Q: The target is a DUF503 domain-containing protein from Chloroflexota, and the most distinctive residue at the site in question is a glutamate, an acid on a strand where most neighbours are nonpolar. Here is the target sequence: MVLGLLRIRLRFVAHSRKEKRALVKSVVERLRHRYNAAVSEAGDLDALDLTTIAIACLSSESAHADAQLQEIAGAVEGWRLDAEVIDIETELISV
The binder is a 65-residue minibinder, and this is its starting sequence: MSSRFEFLINLAKGILEGFDESSDKDFAREILDILAKAADKESDDEEEKEKAAALKKAIEKFKKQ

Predicted starting complex, target first:
């Protein structure tokens, strides 16, 4: 069993905490809807113009876990977000 | 306090706080158990060990819902 972790850092313009929260919620909810993955904001919690989104998936094989993470990352990069993707990191954890 | 430890803790907390009735509970439980084990393994000092233990407690409450 392999846990795949994907970390995506976004930079954006928000004029309030409420505006940031709405952007983060929309990204998280879209990911949860499209993928069999657990998704949450996991970094840059106190920043007004940054967020780090974490995505976790499970697979019996590392190649499948990696392929799922790459598909998700590619999708986020292709979305027309009012945000810039500034970092993408993946990690596989054998369990 | 390692950045990997905080990342694992924050992800697990986010899953617990974001869970609703439309979510797959069995899937969330499996991921939370793995994150708790990983966070416990990463815990280095007494503060981190207390955070890992608190997470494990929160996960047990989640399982009982």
């Amino acid at each position: 069993m392999v846990l795949g972790l994907l970390r995506i850092r976004l930079r954006f313009v928000a004029h309030s905490r409420k505006e940031k929260r709405a952007l983060v919620k929309s990204v998280v909810e879209r990911l949860r809807h499209r993928y069999n993955a657990a998704v949450s904001e996991a970094g840059d919690l106190d920043a007004l113009d940054l967020t780090t989104i974490a995505i976790a998936c499970l697979s019996s094989e590392s190649a499948h876990a990696d392929a799922q993470l790459q598909e998700i990352a590619g999708a986020v990069e292709g979305w027309r977000l009012d945000a810039e993707v500034i970092d993408i990191e993946t990690e596989l954890i054998s369990v | 306090m390692s950045s990997r430890f905080e990342f694992l803790i924050n992800l697990a907390k986010g899953i617990l706080e974001g869970f609703d009735e439309s979510s797959d509970k069995d899937f969330a439980r499996e991921i939370l158990d793995i994150l708790a084990k990983a966070a416990d393994k990463e815990s280095d000092d007494e503060e981190e060990k207390e955070k890992a233990a608190a997470l494990k407690k929160a996960i047990e409450k989640f399982k009982k819902q």
How do the two meet?

A: The glutamate is the target's E91, and the binder's R4 forms a salt bridge with it. The rest of the contact is mostly greasy. From the binder's first helix, F7 lies against the target's L5, R7, A42 and A54, L11 against A54, and I15 against A38, while N10 hydrogen-bonds to the backbone of A42. From its second helix, F27 covers N36, A37, A38 and L58, E30 rests on L58, I31 meets A38, A56 and L58, and I34 meets L3, L58 and V95. All of this is computed, not measured: the structures are models, and the effect of each replacement is inferred from how a structure prediction model scores the interface. Whether any version really binds is unknown.

Q: The first round is G18D. G18 is on the binder's first helix, and with no side chain it only grazes the target's R32. Should G18D be considered a gain-of-binding variant?

A: No, predicted binding is neutral, so the working design stays as it is. D18 does form a salt bridge with R32 in the model. Perhaps a pairing of charges exposed to water returns little more than it costs.

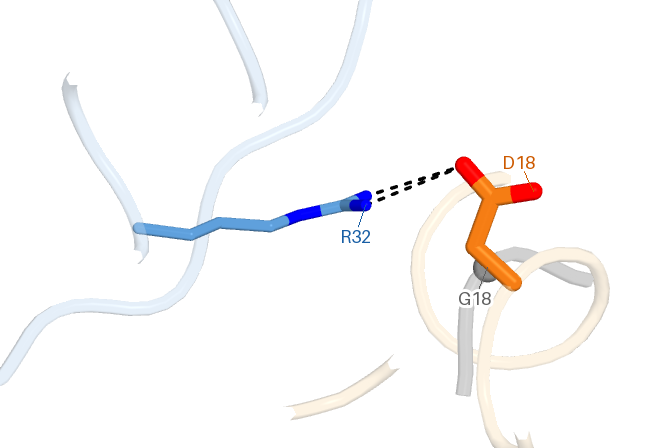
Close-up of G18D beside the target's R32, with the old side chain in gray, the new one in orange and the target in blue. Throughout, dashed lines are the polar contacts of just the one model drawn; only those that persist from model to model count as bonds in the text.

Q: Next is L35D, on the second helix. L35 is a leucine that makes only slight contact with the target's L3. Could you give me your verdict: a help, a hindrance, or neither?

A: A hindrance, and a large one by prediction; L35 stays. The model no longer settles on a reliable placement for the binder, so there are no new contacts to read. The likely reason is that a negative charge is a poor neighbour for nonpolar residues such as L3.

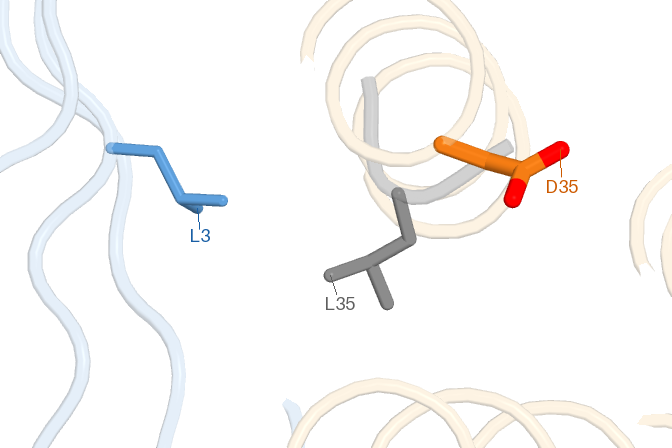
Close-up of L35D, laid onto the earlier design's pose, with the target's L3.

Q: Then I31E, also on the second helix. I31 sits against the target's A38, A56 and L58. Is binding preserved, improved or reduced?

A: Reduced, the model predicts, and plainly so. The working design keeps I31. Here too the predicted pose is unreliable, so E31 has no contacts worth quoting. The old isoleucine had three nonpolar partners, and a charged glutamate probably cannot replace that greasy contact.

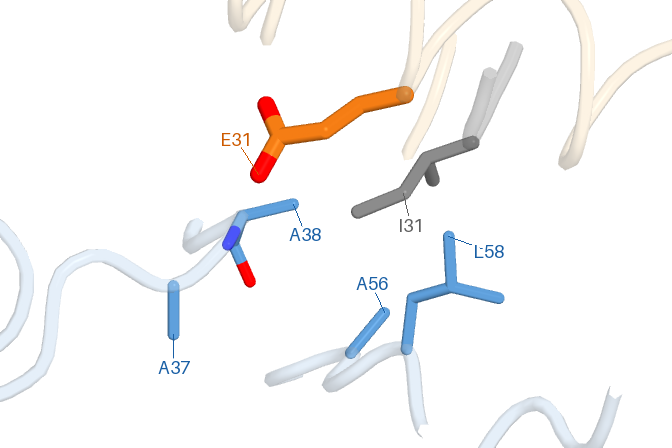
Close-up of I31E with the target's A37, A38, A56 and L58.

Q: The next round is R4K, at the residue that pairs with the target's E91. After it, how well does this binder bind?

A: Probably about as well as before, according to the prediction, and R4 is kept. K4 makes the same salt bridge with E91. Both side chains are long and positively charged, which is presumably what this spot asks for.

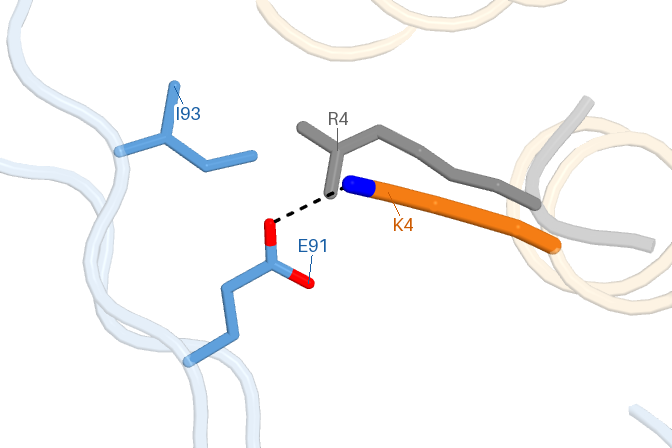
Close-up of R4K with the target's E91 and I93.

Q: Now E21P, in the loop between the two helices. E21 has no steady contact with the target. In what direction, if any, would the replacement move binding?

A: Upward, and by a large margin in the prediction. E21P is carried forward, so the working design now has P21. The proline has no steady target contact either; the one change at the interface is that L35 now rests against the target's L5. That hardly explains so large a shift. Proline is stiffer than other residues, so it may steady the loop, but that is a guess the contacts cannot confirm.

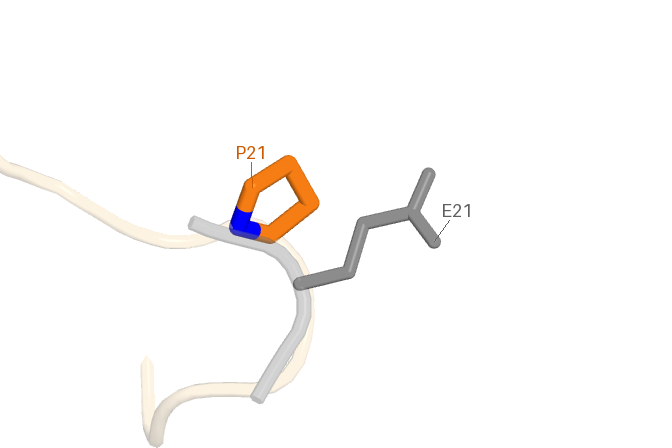
Close-up of E21P, where no target residue is close enough to be drawn.

Q: With P21 in place, G18D comes round again. G18 still only brushes the target's R32. Is it a gain-of-binding variant in this setting?

A: No, the prediction is neutral once more, and G18 remains. D18 again forms its salt bridge with R32. The new loop residue doesn't alter the result: the opposite charges meet, yet the pairing seems to add little overall.

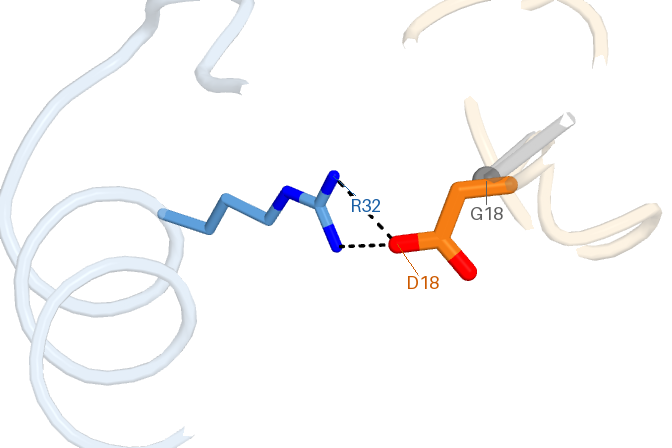
Close-up of G18D, in the design carrying P21, with the target's R32.

Q: G14H is next. G14 is on the first helix, just touching the target's R32 and S40. Help, hindrance or neither?

A: A hindrance, with a large predicted loss, so G14 stays. The modelled pose is too uncertain to supply contacts for H14. Glycine is the smallest residue and histidine is far bulkier, so a lack of room near the target is the likeliest explanation.

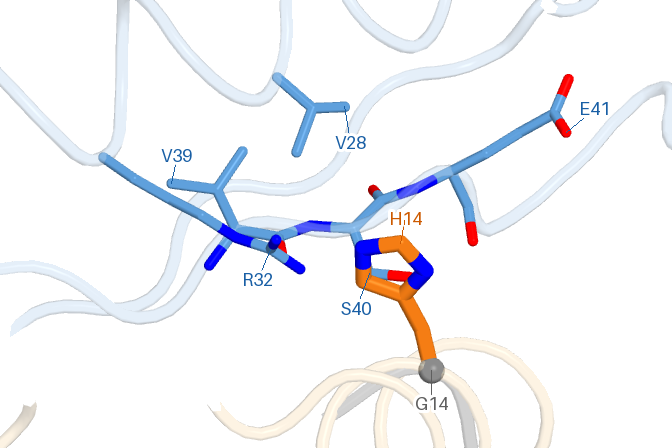
Close-up of G14H, laid onto the earlier design's pose, with the target's V28, R32, V39, S40 and E41.

Q: Now L11F, on the first helix. L11 touches only the target's A54. Does binding come out preserved, improved or reduced?

A: Improved, by a plain margin in the prediction, and the replacement is adopted: the working design now has both P21 and F11. F11 reaches L5, A38, V39, S40, A42, A54, I55 and A56 on the target. Around it, N10 gains L45, while F27 and I31 gain A38; in exchange, F27 gives up N36 and L35 gives up L3. The likely reason is size, since a large aromatic ring can cover much more of this surface of small and nonpolar residues than leucine does.

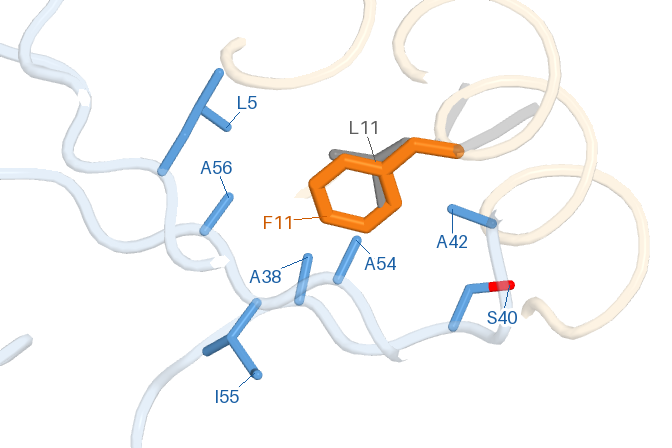
Close-up of L11F with the target's L5, A38, S40, A42, A54, I55 and A56.

Q: G18D gets another round, now alongside F11. G18 is still barely in contact with the target's R32. How well does the binder bind afterwards?

A: Probably about as well as before, by the model's estimate, and the glycine is retained. D18 makes the salt bridge with R32, while I31 loses its contact with the target's L3. In all three backgrounds the charge pair forms without a clear predicted benefit.

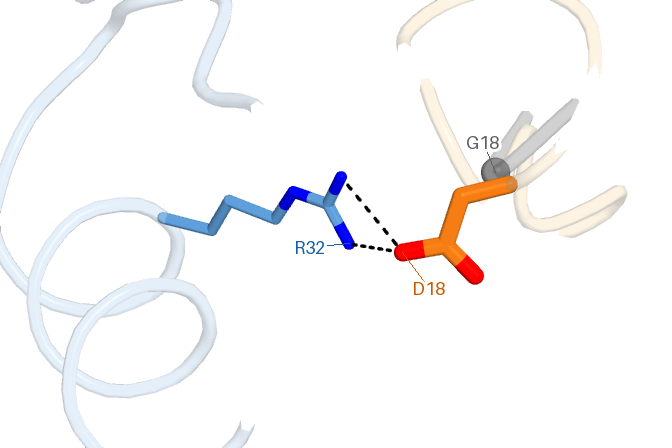
Close-up of G18D, in the design carrying P21 and F11, with the target's R32.

Q: S22G follows, in the loop right after P21. S22 has no steady contact with the target. Which way does binding move?

A: No direction; the prediction stays put, and so does S22. G22 makes no steady contact either. A small residue gives way to a smaller one away from the target, so little change is unsurprising.

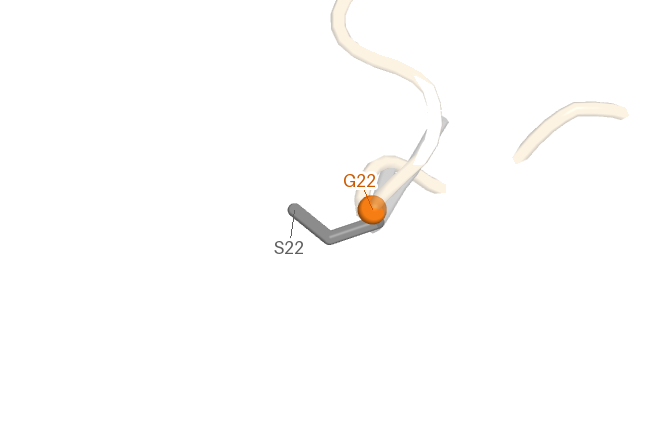
Close-up of S22G, where no target residue is close enough to be drawn.

Q: One residue along is S23Q. S23 also lacks any steady target contact. Does Q23 count as a gain of binding?

A: No, it is predicted to be neutral, and S23 is kept. Q23 comes just within reach of the target's R32, and I31 loses L3. The longer polar side chain gains only a glancing touch, probably too little to matter.

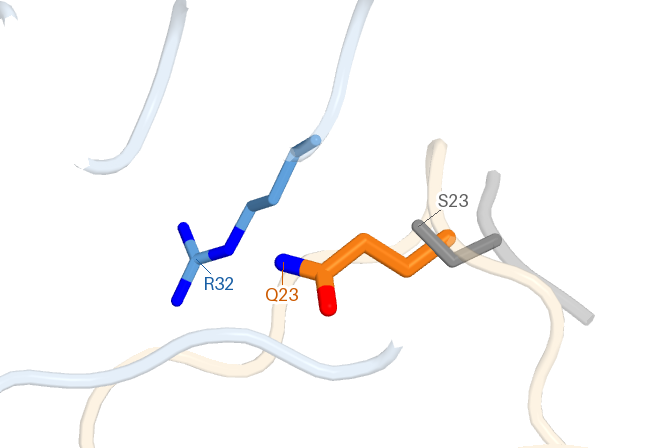
Close-up of S23Q with the target's R32.

Q: Then I15L, on the first helix, where I15 sits against the target's A38. What is the verdict?

A: Neither a help nor a hindrance, as far as the model can tell; I15 stays. L15 keeps A38 and adds V39 and S40, while I31 drops L3. Leucine and isoleucine are equally greasy and the same size, so either probably serves here.

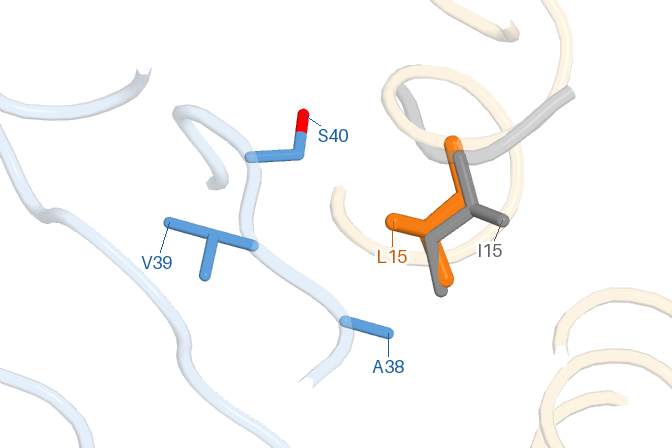
Close-up of I15L with the target's A38, V39 and S40.

Q: Now F11V, at the position where phenylalanine spans eight target residues, from L5 to I55 and A56. Is binding preserved, improved or reduced?

A: Reduced, plainly, in the prediction, so F11 remains. V11 holds on to A54 alone. N10 loses L45, and both F27 and I31 lose A38, though F27 regains N36 and L35 regains L3. Valine is nonpolar but small, and it likely leaves much of the surface uncovered. Together with L11F, this suggests that greasiness alone is not enough at position 11; bulk counts too.

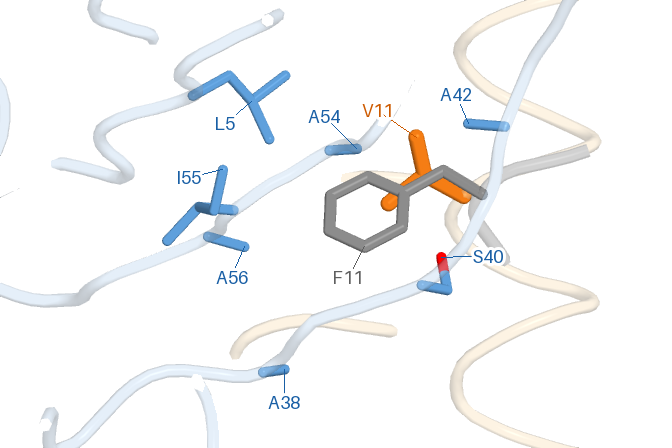
Close-up of F11V with the target's L5, A38, S40, A42, A54, I55 and A56.

Q: D26G is next, on the second helix. D26 has no steady contact with the target. How well does the binder bind with glycine there?

A: Probably about as well as before, the prediction says, and D26 is left in place. G26 has no steady target contact either. Losing a charge that meets nothing on the target would be expected to matter little at the interface.

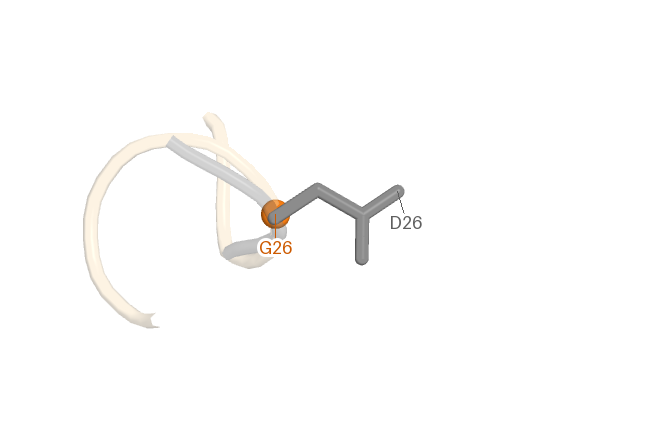
Close-up of D26G, where no target residue is close enough to be drawn.

Q: Next is A38L on the binder, not to be confused with the target's own A38. The binder's A38 is on the second helix and just grazes the target's I93. In what direction does binding move?

A: None that the prediction shows, and the binder keeps its alanine. L38 does lie against I93, and I34 gains the target's L58, but I31 loses L3 and L35 loses L5. The larger side chain's gain may simply be offset by those losses.

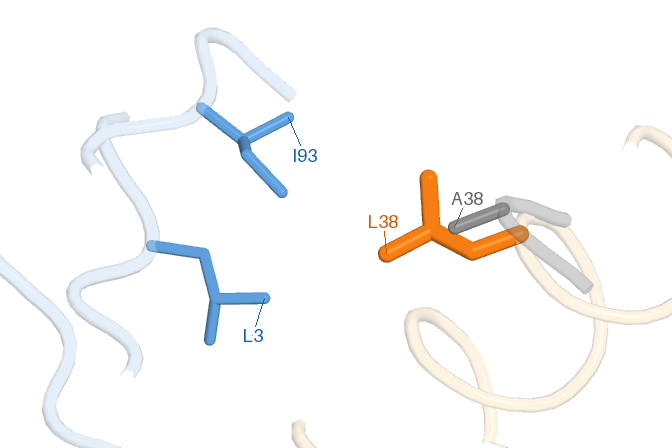
Close-up of the binder's A38L with the target's L3 and I93.

Q: Then E30I, on the second helix, where E30 rests on the target's L58. Should it be considered a gain of binding?

A: No, it is neutral by prediction, and E30 stays. I30 meets the same L58, and I31 loses L3. A greasy residue facing leucine sounds attractive, but the glutamate already makes that contact, perhaps through the carbon part of its side chain.

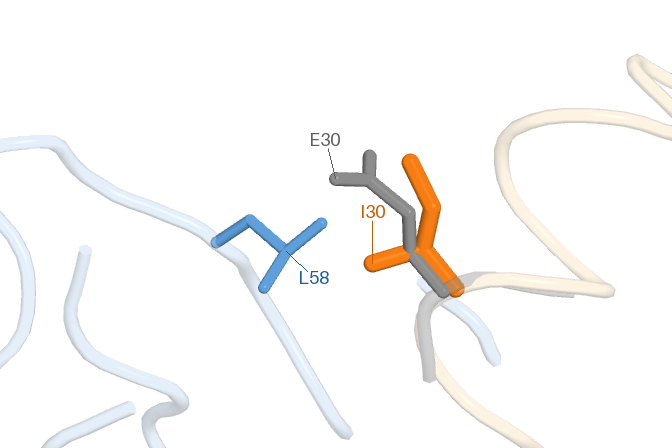
Close-up of E30I with the target's L58.

Q: G14L returns to the first helix. G14 now makes only a faint contact with the target's S40. Help, hindrance or neither?

A: A hindrance, and a large one in the model's view; the glycine is kept. Once more the pose is too uncertain for contacts to be read. Histidine and leucine differ in chemistry but are both much larger than glycine, so crowding is the reason that fits both results.

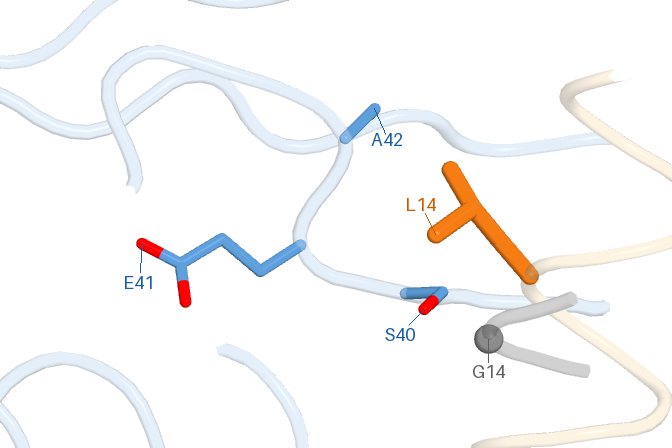
Close-up of G14L with the target's S40, E41 and A42.

Q: F27L is on the second helix, where F27 covers the target's A37, A38 and L58. What happens to binding?

A: It is preserved, according to the prediction, and F27 remains. L27 touches N36, A37 and L58, giving up A38. Elsewhere, the backbone of G18 gains a hydrogen bond to R32 and L35 loses L5. Leucine is smaller but still nonpolar, which may be sufficient at this position.

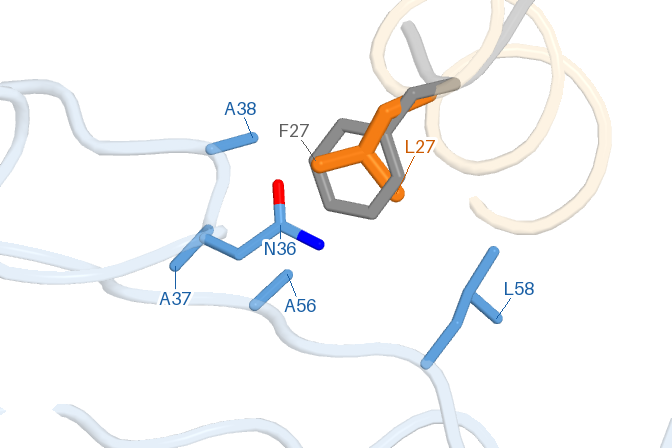
Close-up of F27L with the target's N36, A37, A38, A56 and L58.

Q: And S3T, near the start of the first helix? S3 has only a marginal contact with the target's R7. How well does the binder bind after it?

A: Probably about as well as before, on the model's estimate, and S3 stays. T3 has no steady target contact. Both are small polar residues, and there was little contact to lose.

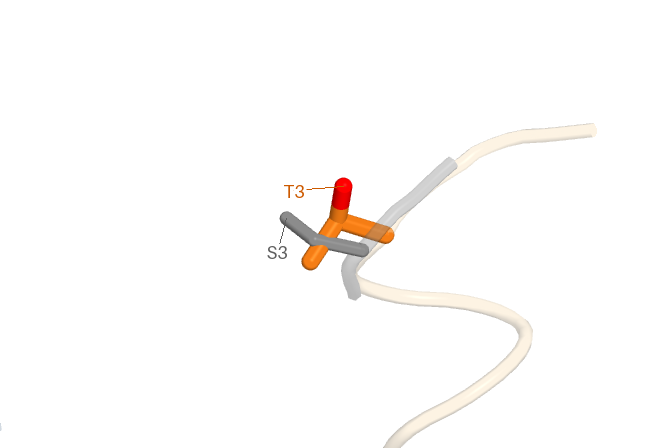
Close-up of S3T, where no target residue is close enough to be drawn.

Q: So which design stands at the end?

A: The one with E21P and L11F, predicted to be far better than the start. Its full sequence is MSSRFEFLINFAKGILEGFDPSSDKDFAREILDILAKAADKESDDEEEKEKAAALKKAIEKFKKQ

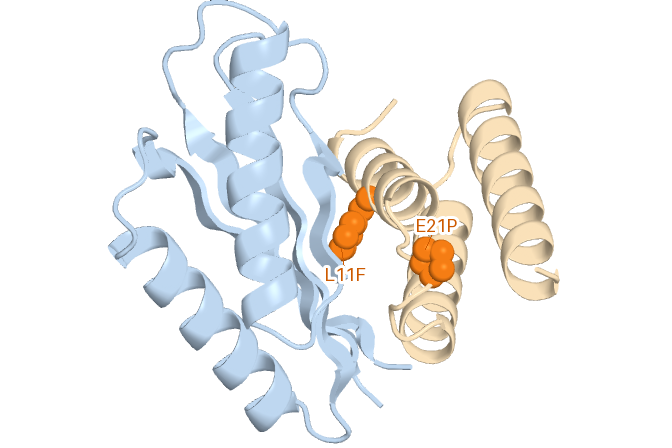
The whole final complex, with the target in pale blue, the binder in pale orange, and the side chains that differ from the start as orange spheres.

Q: What, then, does this target want from a binder?

A: The predictions favor a broad nonpolar face with a positive charge at one point. On the first helix, position 11 wants a large aromatic: phenylalanine is favored over both leucine and valine, spread over the target's small and nonpolar strand residues. Position 15 accepts isoleucine or leucine against A38, and position 4 accepts arginine or lysine opposite E91. F7 and N10 also contribute contacts, but no replacement tests them.

On the second helix, positions 31 and 35 favor nonpolar side chains, and an acid at either is predicted to be costly. Position 27 tolerates phenylalanine or leucine, and position 30 takes glutamate or isoleucine against L58. I34 meets L3 and V95, but it too is untested.

The thing to avoid is bulk at position 14, where only glycine keeps its standing against histidine and leucine. An acid at position 18 reaches R32 every time without a clear gain, so a new salt bridge is no promise of tighter predicted binding. Finally, P21 is strongly favored although it touches nothing on the target. A residue away from the interface can matter, even when the contacts don't say why.